The target is a DUF3622 domain-containing protein from Gammaproteobacteria.

Target sequence: MAKFDYRIVEKRNAWAAEITRQVTSRRTVVSKRQLGFESEAEAVEWAQKELVEFAKTQAVRNDRKSEQRTEKEEMIARKKEKSAAQKAEYEAARDAANDEDEYDYDEE

Starting minibinder sequence: SESELYKESLAEWIEGVLDLLKDAMRDARRKGDKKKLRKLRRLRRKFLRARRAVRRQKKVSKKIYQEFQNKLEPLTFDTADVVAAN

Predicted starting complex, target first:
Amino acid sequence: MAKFDYRIVEKRNAWAAEITRQVTSRRTVVSKRQLGFESEAEAVEWAQKELVEFAKTQAVRNDRKSEQRTEKEEMIARKKEKSAAQKAEYEAARDAANDEDEYDYDEE
Amino acid sequence: SESELYKESLAEWIEGVLDLLKDAMRDARRKGDKKKLRKLRRLRRKFLRARRAVRRQKKVSKKIYQEFQNKLEPLTFDTADVVAAN
């Protein structure tokens, strides 16, 4: 489900927070790293709030992918309908033109 | 200095993702997954470009750090999605 976590690191007399995502059983990706916190507590507070935002971001990304898939499917269906309608229109015009060609060829 | 810390932090962050991509690309190549390998190569190029941009910075202020982070963050989501796919 949600695979985000955080890690607090002390570096050069300052605190840093990392937001991580576990992508496989053995692999993690650092998605955000913030530096310059004056205390561990400040870093933790920021990280906890940021985890909520990252979960929202992931949910939005998931929703967009689903919407894009649906829109792509609808676009394909519309193209099929339009193509079929154009084929029918072309065939009707061809049939009408064939009748006219028997007459109009001599007149044109 | 603060500038050196920010620059080092960006470099370390980017190198970590490049190492992950290297492993993921090795896996995709071994499995013959050409589509995934192509996506990973594209991502690797983006992180290599970012690494080059960081190296060109004389100073990395907090503002410049944030600008890089804003560009890198969505790329890490893309990376996680591609690596986790299968």
């Amino acid at each position: 489900m949600a695979k985000f976590d955080y890690r607090i690191v002390e570096k050069r007399n300052a605190w840093a927070a990392e937001i991580t995502r576990q992508v496989t059983s053995r692999r993690t990706v650092v998605s955000k790293r913030q530096l310059g916190f004056e205390s561990e507590a400040e870093a933790v507070e920021w990280a906890q709030k940021e985890l909520v935002e990252f979960a929202k971001t992931q949910a939005v990304r998931n929703d967009r992918k689903s919407e894009q898939r649906t829109e792509k499917e609808e676009m394909i269906a519309r193209k099929k309908e339009k193509s079929a309608a154009q084929k029918a229109e072309y065939e009707a015009a061809r049939d009408a033109a064939n009748d006219e060609d028997e007459y109009d060829y001599d007149e044109e | 200095s603060e500038s050196e810390l920010y620059k080092e932090s960006l470099a370390e962050w980017i190198e970590g993702v490049l190492d992950l991509l290297k492993d993921a690309m090795r896996d995709a190549r071994r499995k013959g997954d050409k589509k995934k390998l192509r996506k990973l190569r594209r991502l690797r190029r983006k992180f290599l470009r970012a690494r080059r941009a960081v190296r060109r910075q004389k100073k990395v202020s907090k503002k410049i750090y944030q600008e890089f982070q804003n560009k890198l963050e969505p790329l890490t989501f893309d990376t996680a999605d591609v690596v986790a796919a299968n």

All structures and binding effects described here are computed predictions, not measurements.

## Trial 1: R56K

What does R56K, on the binder's helix 2, do to the starting design?

It is predicted to be harmless. Neither arginine nor lysine keeps contact with the target here, which probably explains the tie. The parent, meaning the best design so far, remains the starting sequence.

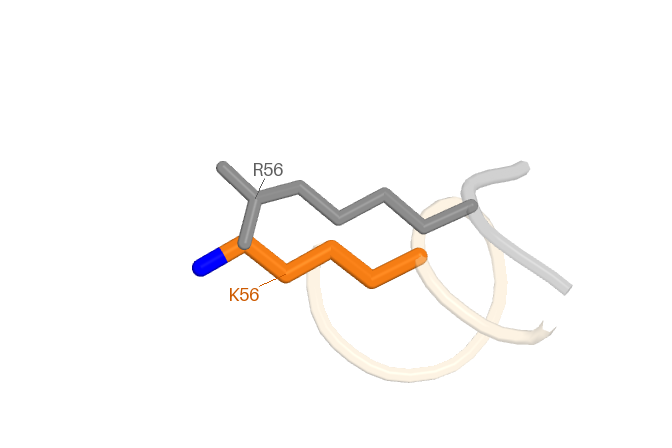
R56K, with the old side chain gray and the new one orange; target residues, blue in close-ups, are too distant to be drawn here. Here and below, any dashes link polar atoms that lie close in one sampled model; the text follows the consensus of the predictions, so the two can differ.

## Trial 2: E4R+L20Y+A80P

How does the binder fare with E4R+L20Y+A80P, spread over helices 1 and 3?

It ranks lower than the parent. R4 brings a positive charge near target R12, and P80 only grazes target R21, where alanine rested. Y20 adds contact with target V23, but the binder's D81 loses its salt bridge to target R61. Charge repulsion and a proline within a helix are both plausible causes.

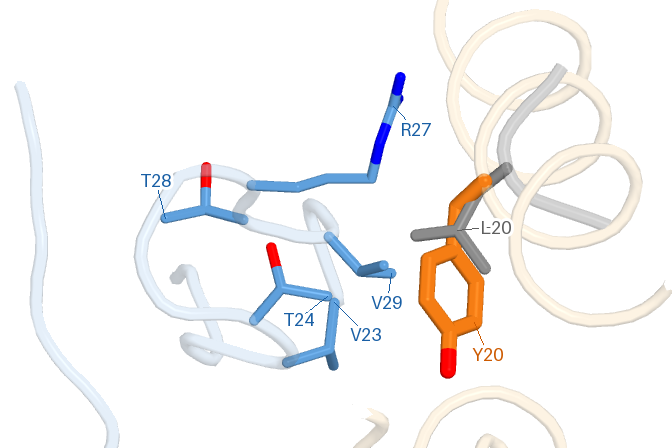
L20Y beside target V23, R27 and V29.

## Trial 3: Q69Y+E73W+D81Y

What happens when Q69Y+E73W+D81Y puts aromatic rings along helix 3?

The predicted effect is negative. W73 lies against target T57 as well as F54, but Y69 lacks glutamine's hydrogen bond to the backbone of target R33, and Y81 gives up the salt bridges to target R21, R61 and K65. The added packing apparently cannot repay these polar losses.

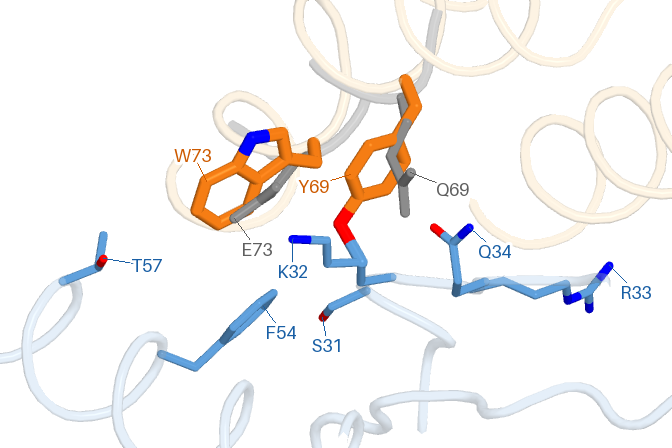
Q69Y and E73W with target K32, R33, F54 and T57.

## Trial 4: E12Q+D27S+T76S

E12Q+D27S+T76S neutralizes acids on helix 1 and trims a side chain on helix 3. Where does it rank?

It scores below the parent. Salt bridges disappear from position 12 to target K11 and R33, and from position 27 to target R27. S76 only brushes target V29 and S31, where threonine fitted closely. Any of these losses could contribute.

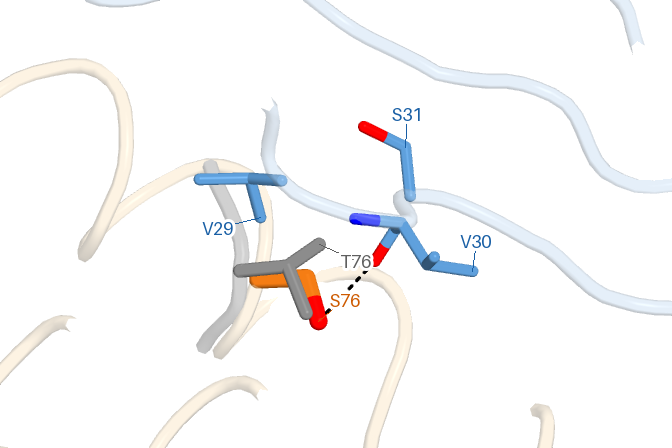
T76S next to target V29, V30 and S31.

## Trial 5: S9D

Does adding an acid to helix 1 through S9D change the ranking?

The design ranks about level with the parent, which is retained. Aspartate replaces serine's hydrogen bonds to target R33 with salt bridges to target K11 and R33. Losses elsewhere, including the bond from binder Y65 to the backbone of target R33, may cancel the gain.

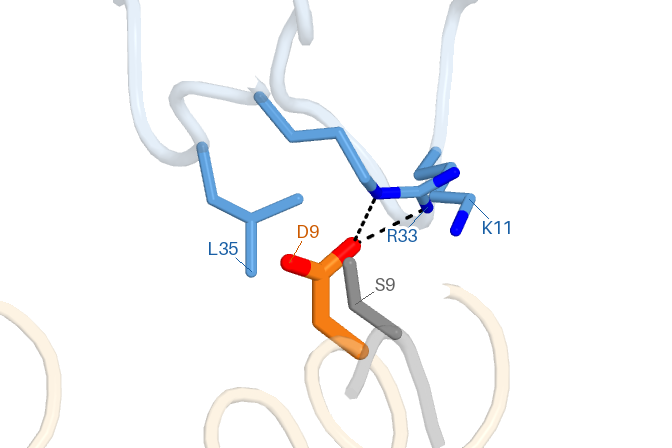
S9D with target K11, R33 and L35.

## Trial 6: Y6P+L20A+D78S

What follows from Y6P+L20A+D78S, which shrinks side chains on helices 1 and 3?

The design is predicted to bind far worse. In the parent, Y6 rests on target L35, L20 lies against target R27 and V29, and D78 pairs with target R61. The variant cannot be placed reliably on the target, so lost contacts and helix disruption by proline are only possible explanations.

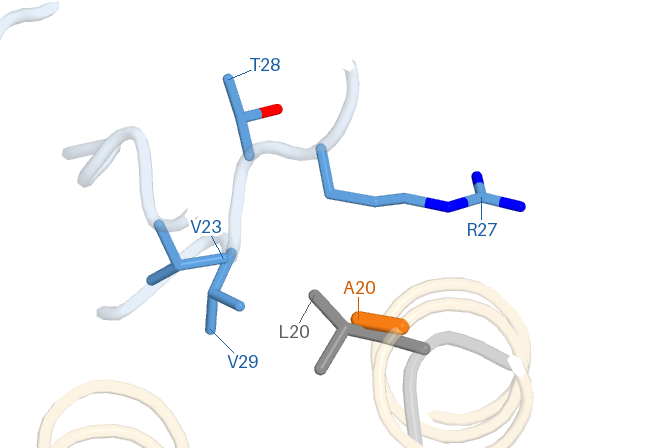
L20A near target V23, R27 and V29.

## Trial 7: E8D+S9E+A80L

How does E8D+S9E+A80L, on helices 1 and 3, compare with the parent?

It ranks far lower. The parent's E8 pairs with target R12, S9 hydrogen-bonds to target R33, and A80 sits against target R21. Larger residues at 9 or 80 might crowd the interface, but the modelled complex is too uncertain to show the new contacts.

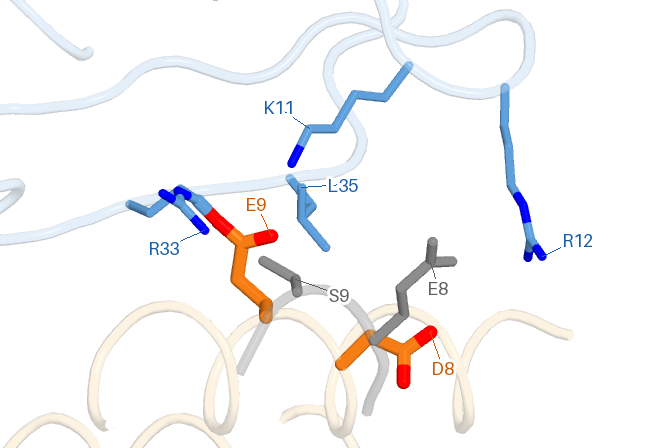
S9E and E8D with target K11, R12, R33 and L35.

## Trial 8: F77E

F77E exchanges an aromatic ring on helix 3 for an acid. What is the effect?

The predicted effect is strongly positive, and this design becomes the parent. Phenylalanine lay among target F4, F54, T57, Q58 and R61. Glutamate still touches target F54 and Q58 while adding a salt bridge to target R21 and a hydrogen bond to target S31. The binder's D78 also gains a salt bridge to target K65. Despite its aromatic residues, this site seems to prefer a side chain that combines some packing with a negatively charged tip.

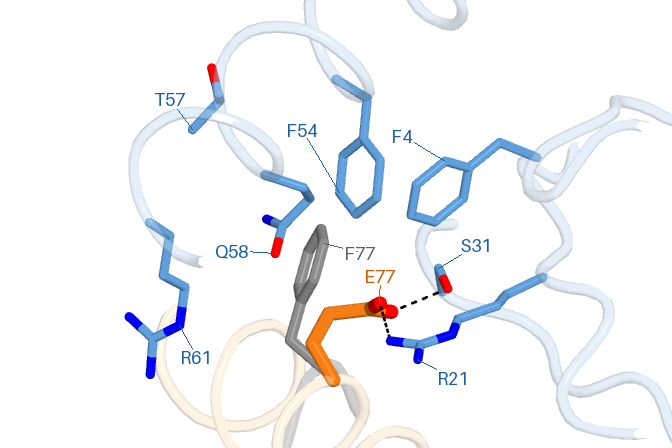
F77E among target F4, R21, S31, F54, Q58 and R61.

## Trial 9: D81E

Does lengthening an acid on helix 3 with D81E matter?

Yes, it is predicted to be harmful. Aspartate bridges target R21 and K65, whereas glutamate keeps only the latter. The charge is unchanged, so the extra methylene probably misplaces the carboxylate.

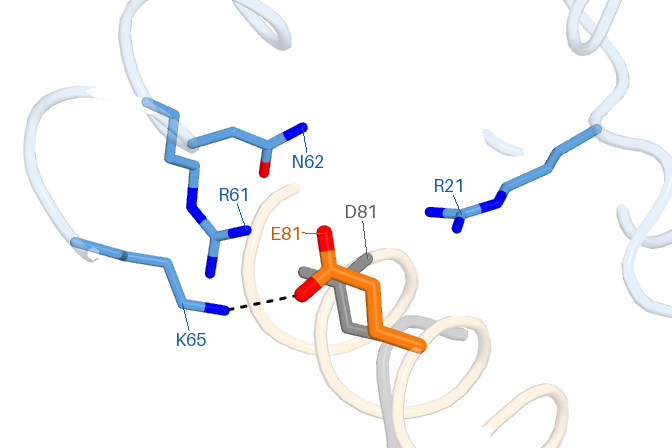
D81E with target R21, R61, N62 and K65.

## Trial 10: E73L

What comes of E73L, which makes a helix 3 position hydrophobic?

The variant scores below the parent. Leucine stays against target K32 and reaches target F54, but cannot form glutamate's salt bridge to that lysine. The charge pair appears to be worth more than the added nonpolar contact.

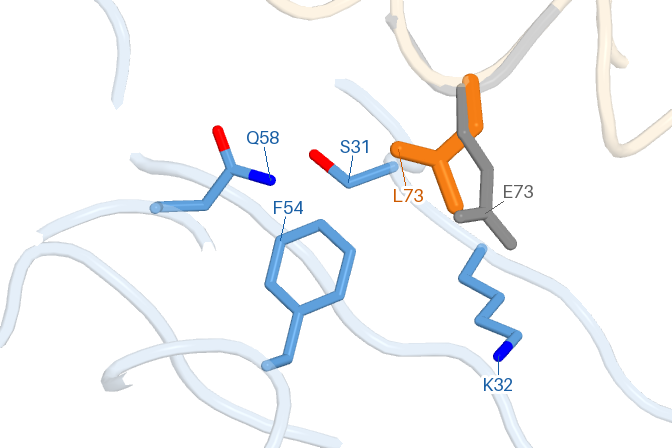
E73L beside target K32 and F54.

## Trial 11: R56K

How does R56K fare now that the parent carries F77E?

The ranking is essentially unchanged, and the substitution is not kept. As before, this helix 2 position has no lasting contact with the target, whichever residue occupies it.

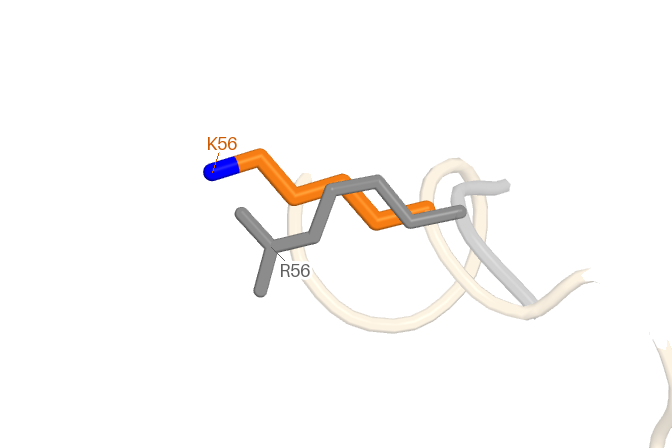
R56K, with no target residue near enough to be drawn.

## Trial 12: D78E

What does the longer acid of D78E do on helix 3?

The design is predicted to bind worse. Aspartate forms salt bridges with target R61 and K65, while glutamate merely skims the arginine. As at binder position 81, side-chain length seems to matter alongside charge.

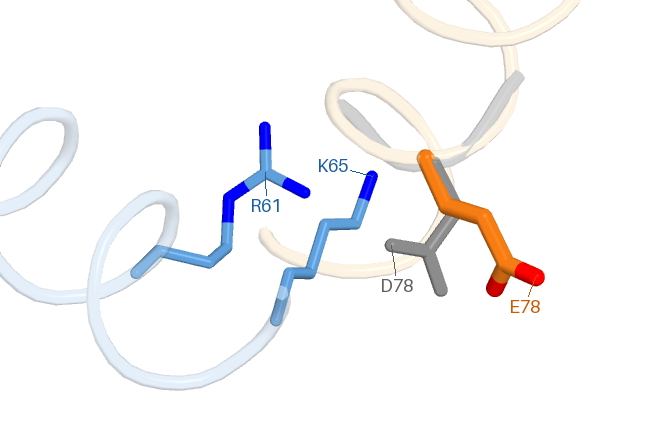
D78E with target R61 and K65.

## Trial 13: L5R+L20K+E77Y

L5R+L20K+E77Y adds positive charges to helix 1 and a ring to helix 3. How does it score?

It scores far below the parent. There, L5 touches target K11, L20 covers target V23, R27 and V29, and E77 bonds to target R21 and S31. No dependable arrangement emerges for the variant. Adding positive charge while removing an acid plausibly suits this basic surface poorly, though no single substitution can be blamed.

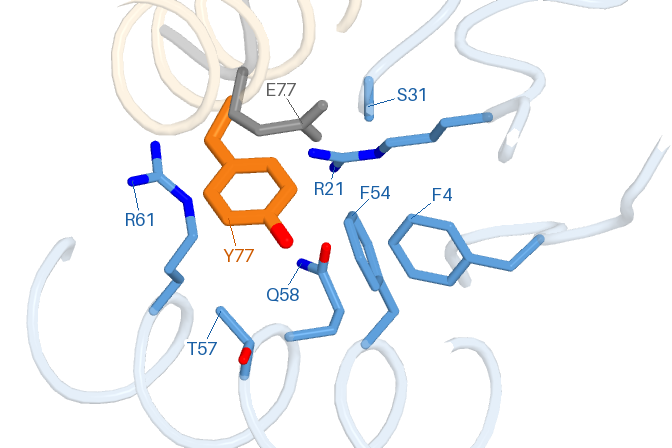
E77Y among target F4, R21, S31, F54 and Q58.

## Trial 14: W13M+G16E+V83L

What is the result of W13M+G16E+V83L, in the middle of helix 1 and near the end of helix 3?

The combination is predicted to be helpful and becomes the parent. M13 gives up tryptophan's hydrogen bond to the backbone of target V30, but nestles against target V30, K32 and R33. E16 now bonds to that backbone and touches target V29, where glycine had no stable contact. L83 meets target V23 as valine did, and binder D19 gains a salt bridge to target R27. Positions 13 and 16 may work together, one supplying the bond the other drops.

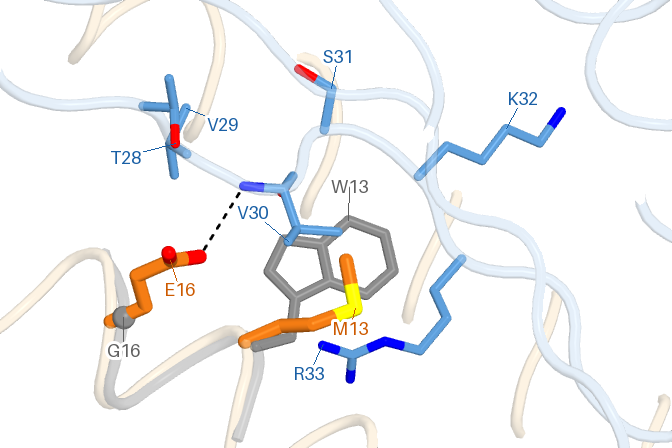
W13M and G16E along target V29, V30, S31, K32 and R33.

## Trial 15: S9D

What does S9D do in a parent carrying M13 and E16?

Here its predicted effect is negative. D9 again trades hydrogen bonds to target R33 for salt bridges to target K11 and R33. However, M13 and E16 lose their hold on target V30, and D19 no longer pairs with target R27. A substitution that was neutral earlier may now be costly because it disturbs the newer helix 1 contacts.

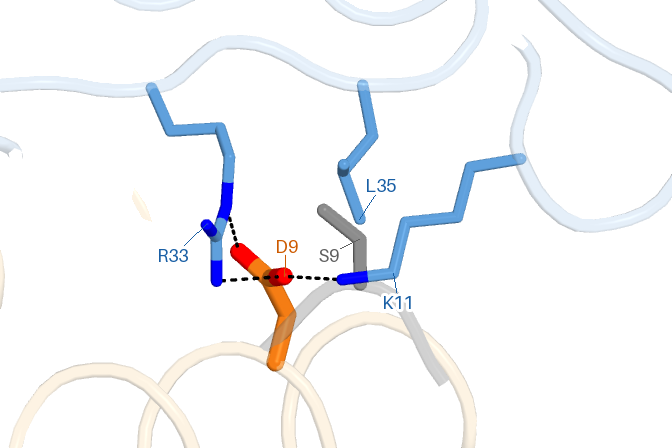
S9D beside target K11, R33 and L35.

## Trial 16: S9D+D23E+E77N

Where does S9D+D23E+E77N, spanning helices 1 and 3, place the design?

It ranks lower than the parent. D9 pairs with target K11 and R33, but M13 and E16 again let go of target V30. E23 loses aspartate's salt bridge to target R27. N77 hydrogen-bonds to target Q58 in place of glutamate's links to target R21 and S31. Since S9D alone is unfavorable in this parent, the share of the other substitutions is unclear.

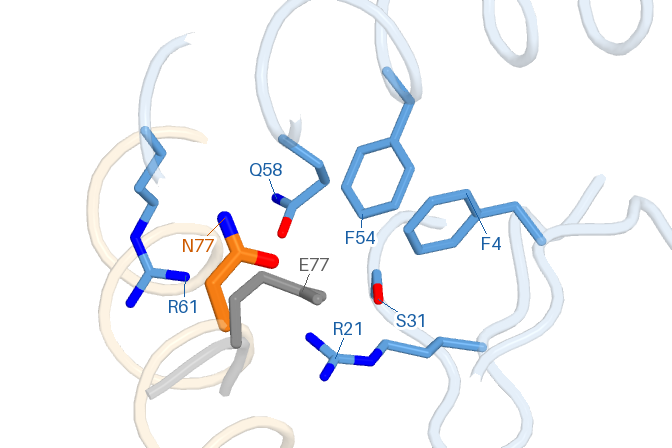
E77N with target R21, S31, F54 and Q58.

## Trial 17: L83V

What happens when L83V restores valine near the end of helix 3?

The reversal is predicted to be harmless, and the parent keeps leucine. Either side chain rests on target V23. This suggests that the gain in trial 14 comes mainly from W13M, G16E or the two together.

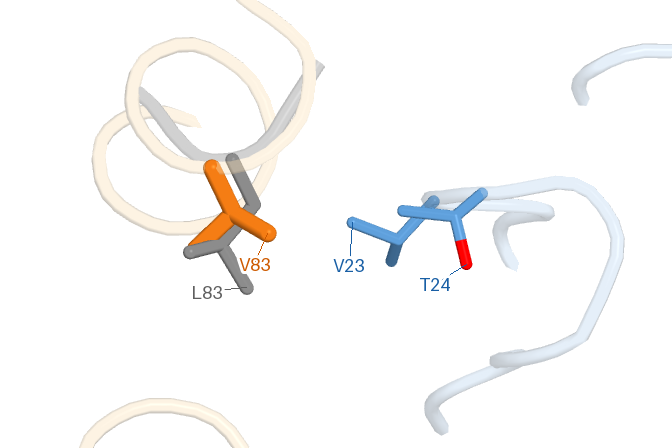
L83V next to target V23 and T24.

## Trial 18: Q69K

How does the design respond to a positive charge on helix 3 from Q69K?

It is predicted to bind worse. Lysine keeps the hydrogen bond to the backbone of target R33 and adds another to target Q34, but loses glutamine's packing against target K32. Binder E16 also parts from target V29 and V30, and D19 from target R27, although E16 gains a salt bridge to target R33. A lysine near this basic strand may unsettle the surrounding fit.

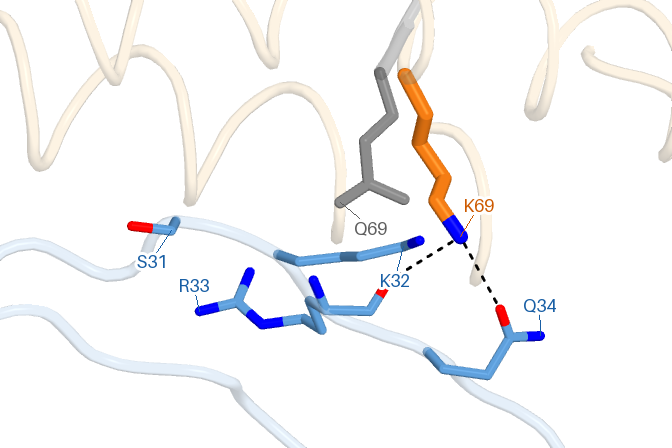
Q69K with target S31, K32, R33 and Q34.

## The final design

The best design is the one from trial 14. It carries W13M+G16E+F77E+V83L, ranks far higher than the start, and has a confidently predicted interface.

Final sequence: SESELYKESLAEMIEEVLDLLKDAMRDARRKGDKKKLRKLRRLRRKFLRARRAVRRQKKVSKKIYQEFQNKLEPLTEDTADVLAAN

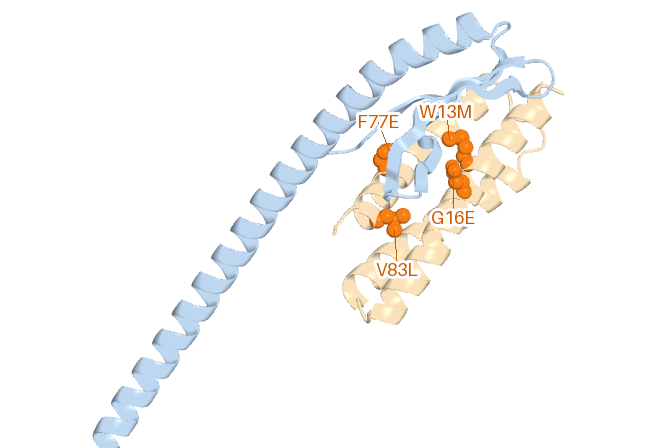
The whole final complex, with the target pale blue, the binder pale orange and side chains that differ from the start as orange spheres.

## What this target wants

The predictions favor well-placed acids on binder helices 1 and 3, facing the target's arginines and lysines. The clearest case is glutamate at 77, which reaches target R21 and S31 while lying against target F4 and F54. Aspartate is preferred over glutamate at 78 and 81, near target R61 and K65. Beside target K32, glutamate is favored over leucine at 73, and glutamine over lysine at 69.

On helix 1, the favored design sets M13 and E16 against the target strand around V30, with serine at 9 bonding to target R33. E8 pairs with target R12, E12 with target K11 and R33, and D19 and D23 with target R27, though their individual worth is untested. Y6, L20, T76 and A80 supply packing, and either leucine or valine serves at 83.

The predictions argue against lengthening the acids at 78 and 81, or adding one at 9 once M13 and E16 are present. More tentatively, because the evidence comes mostly from combined substitutions, they disfavor prolines in the contact helices, new positive charges at the interface, and aromatic rings in place of salt-bridging acids.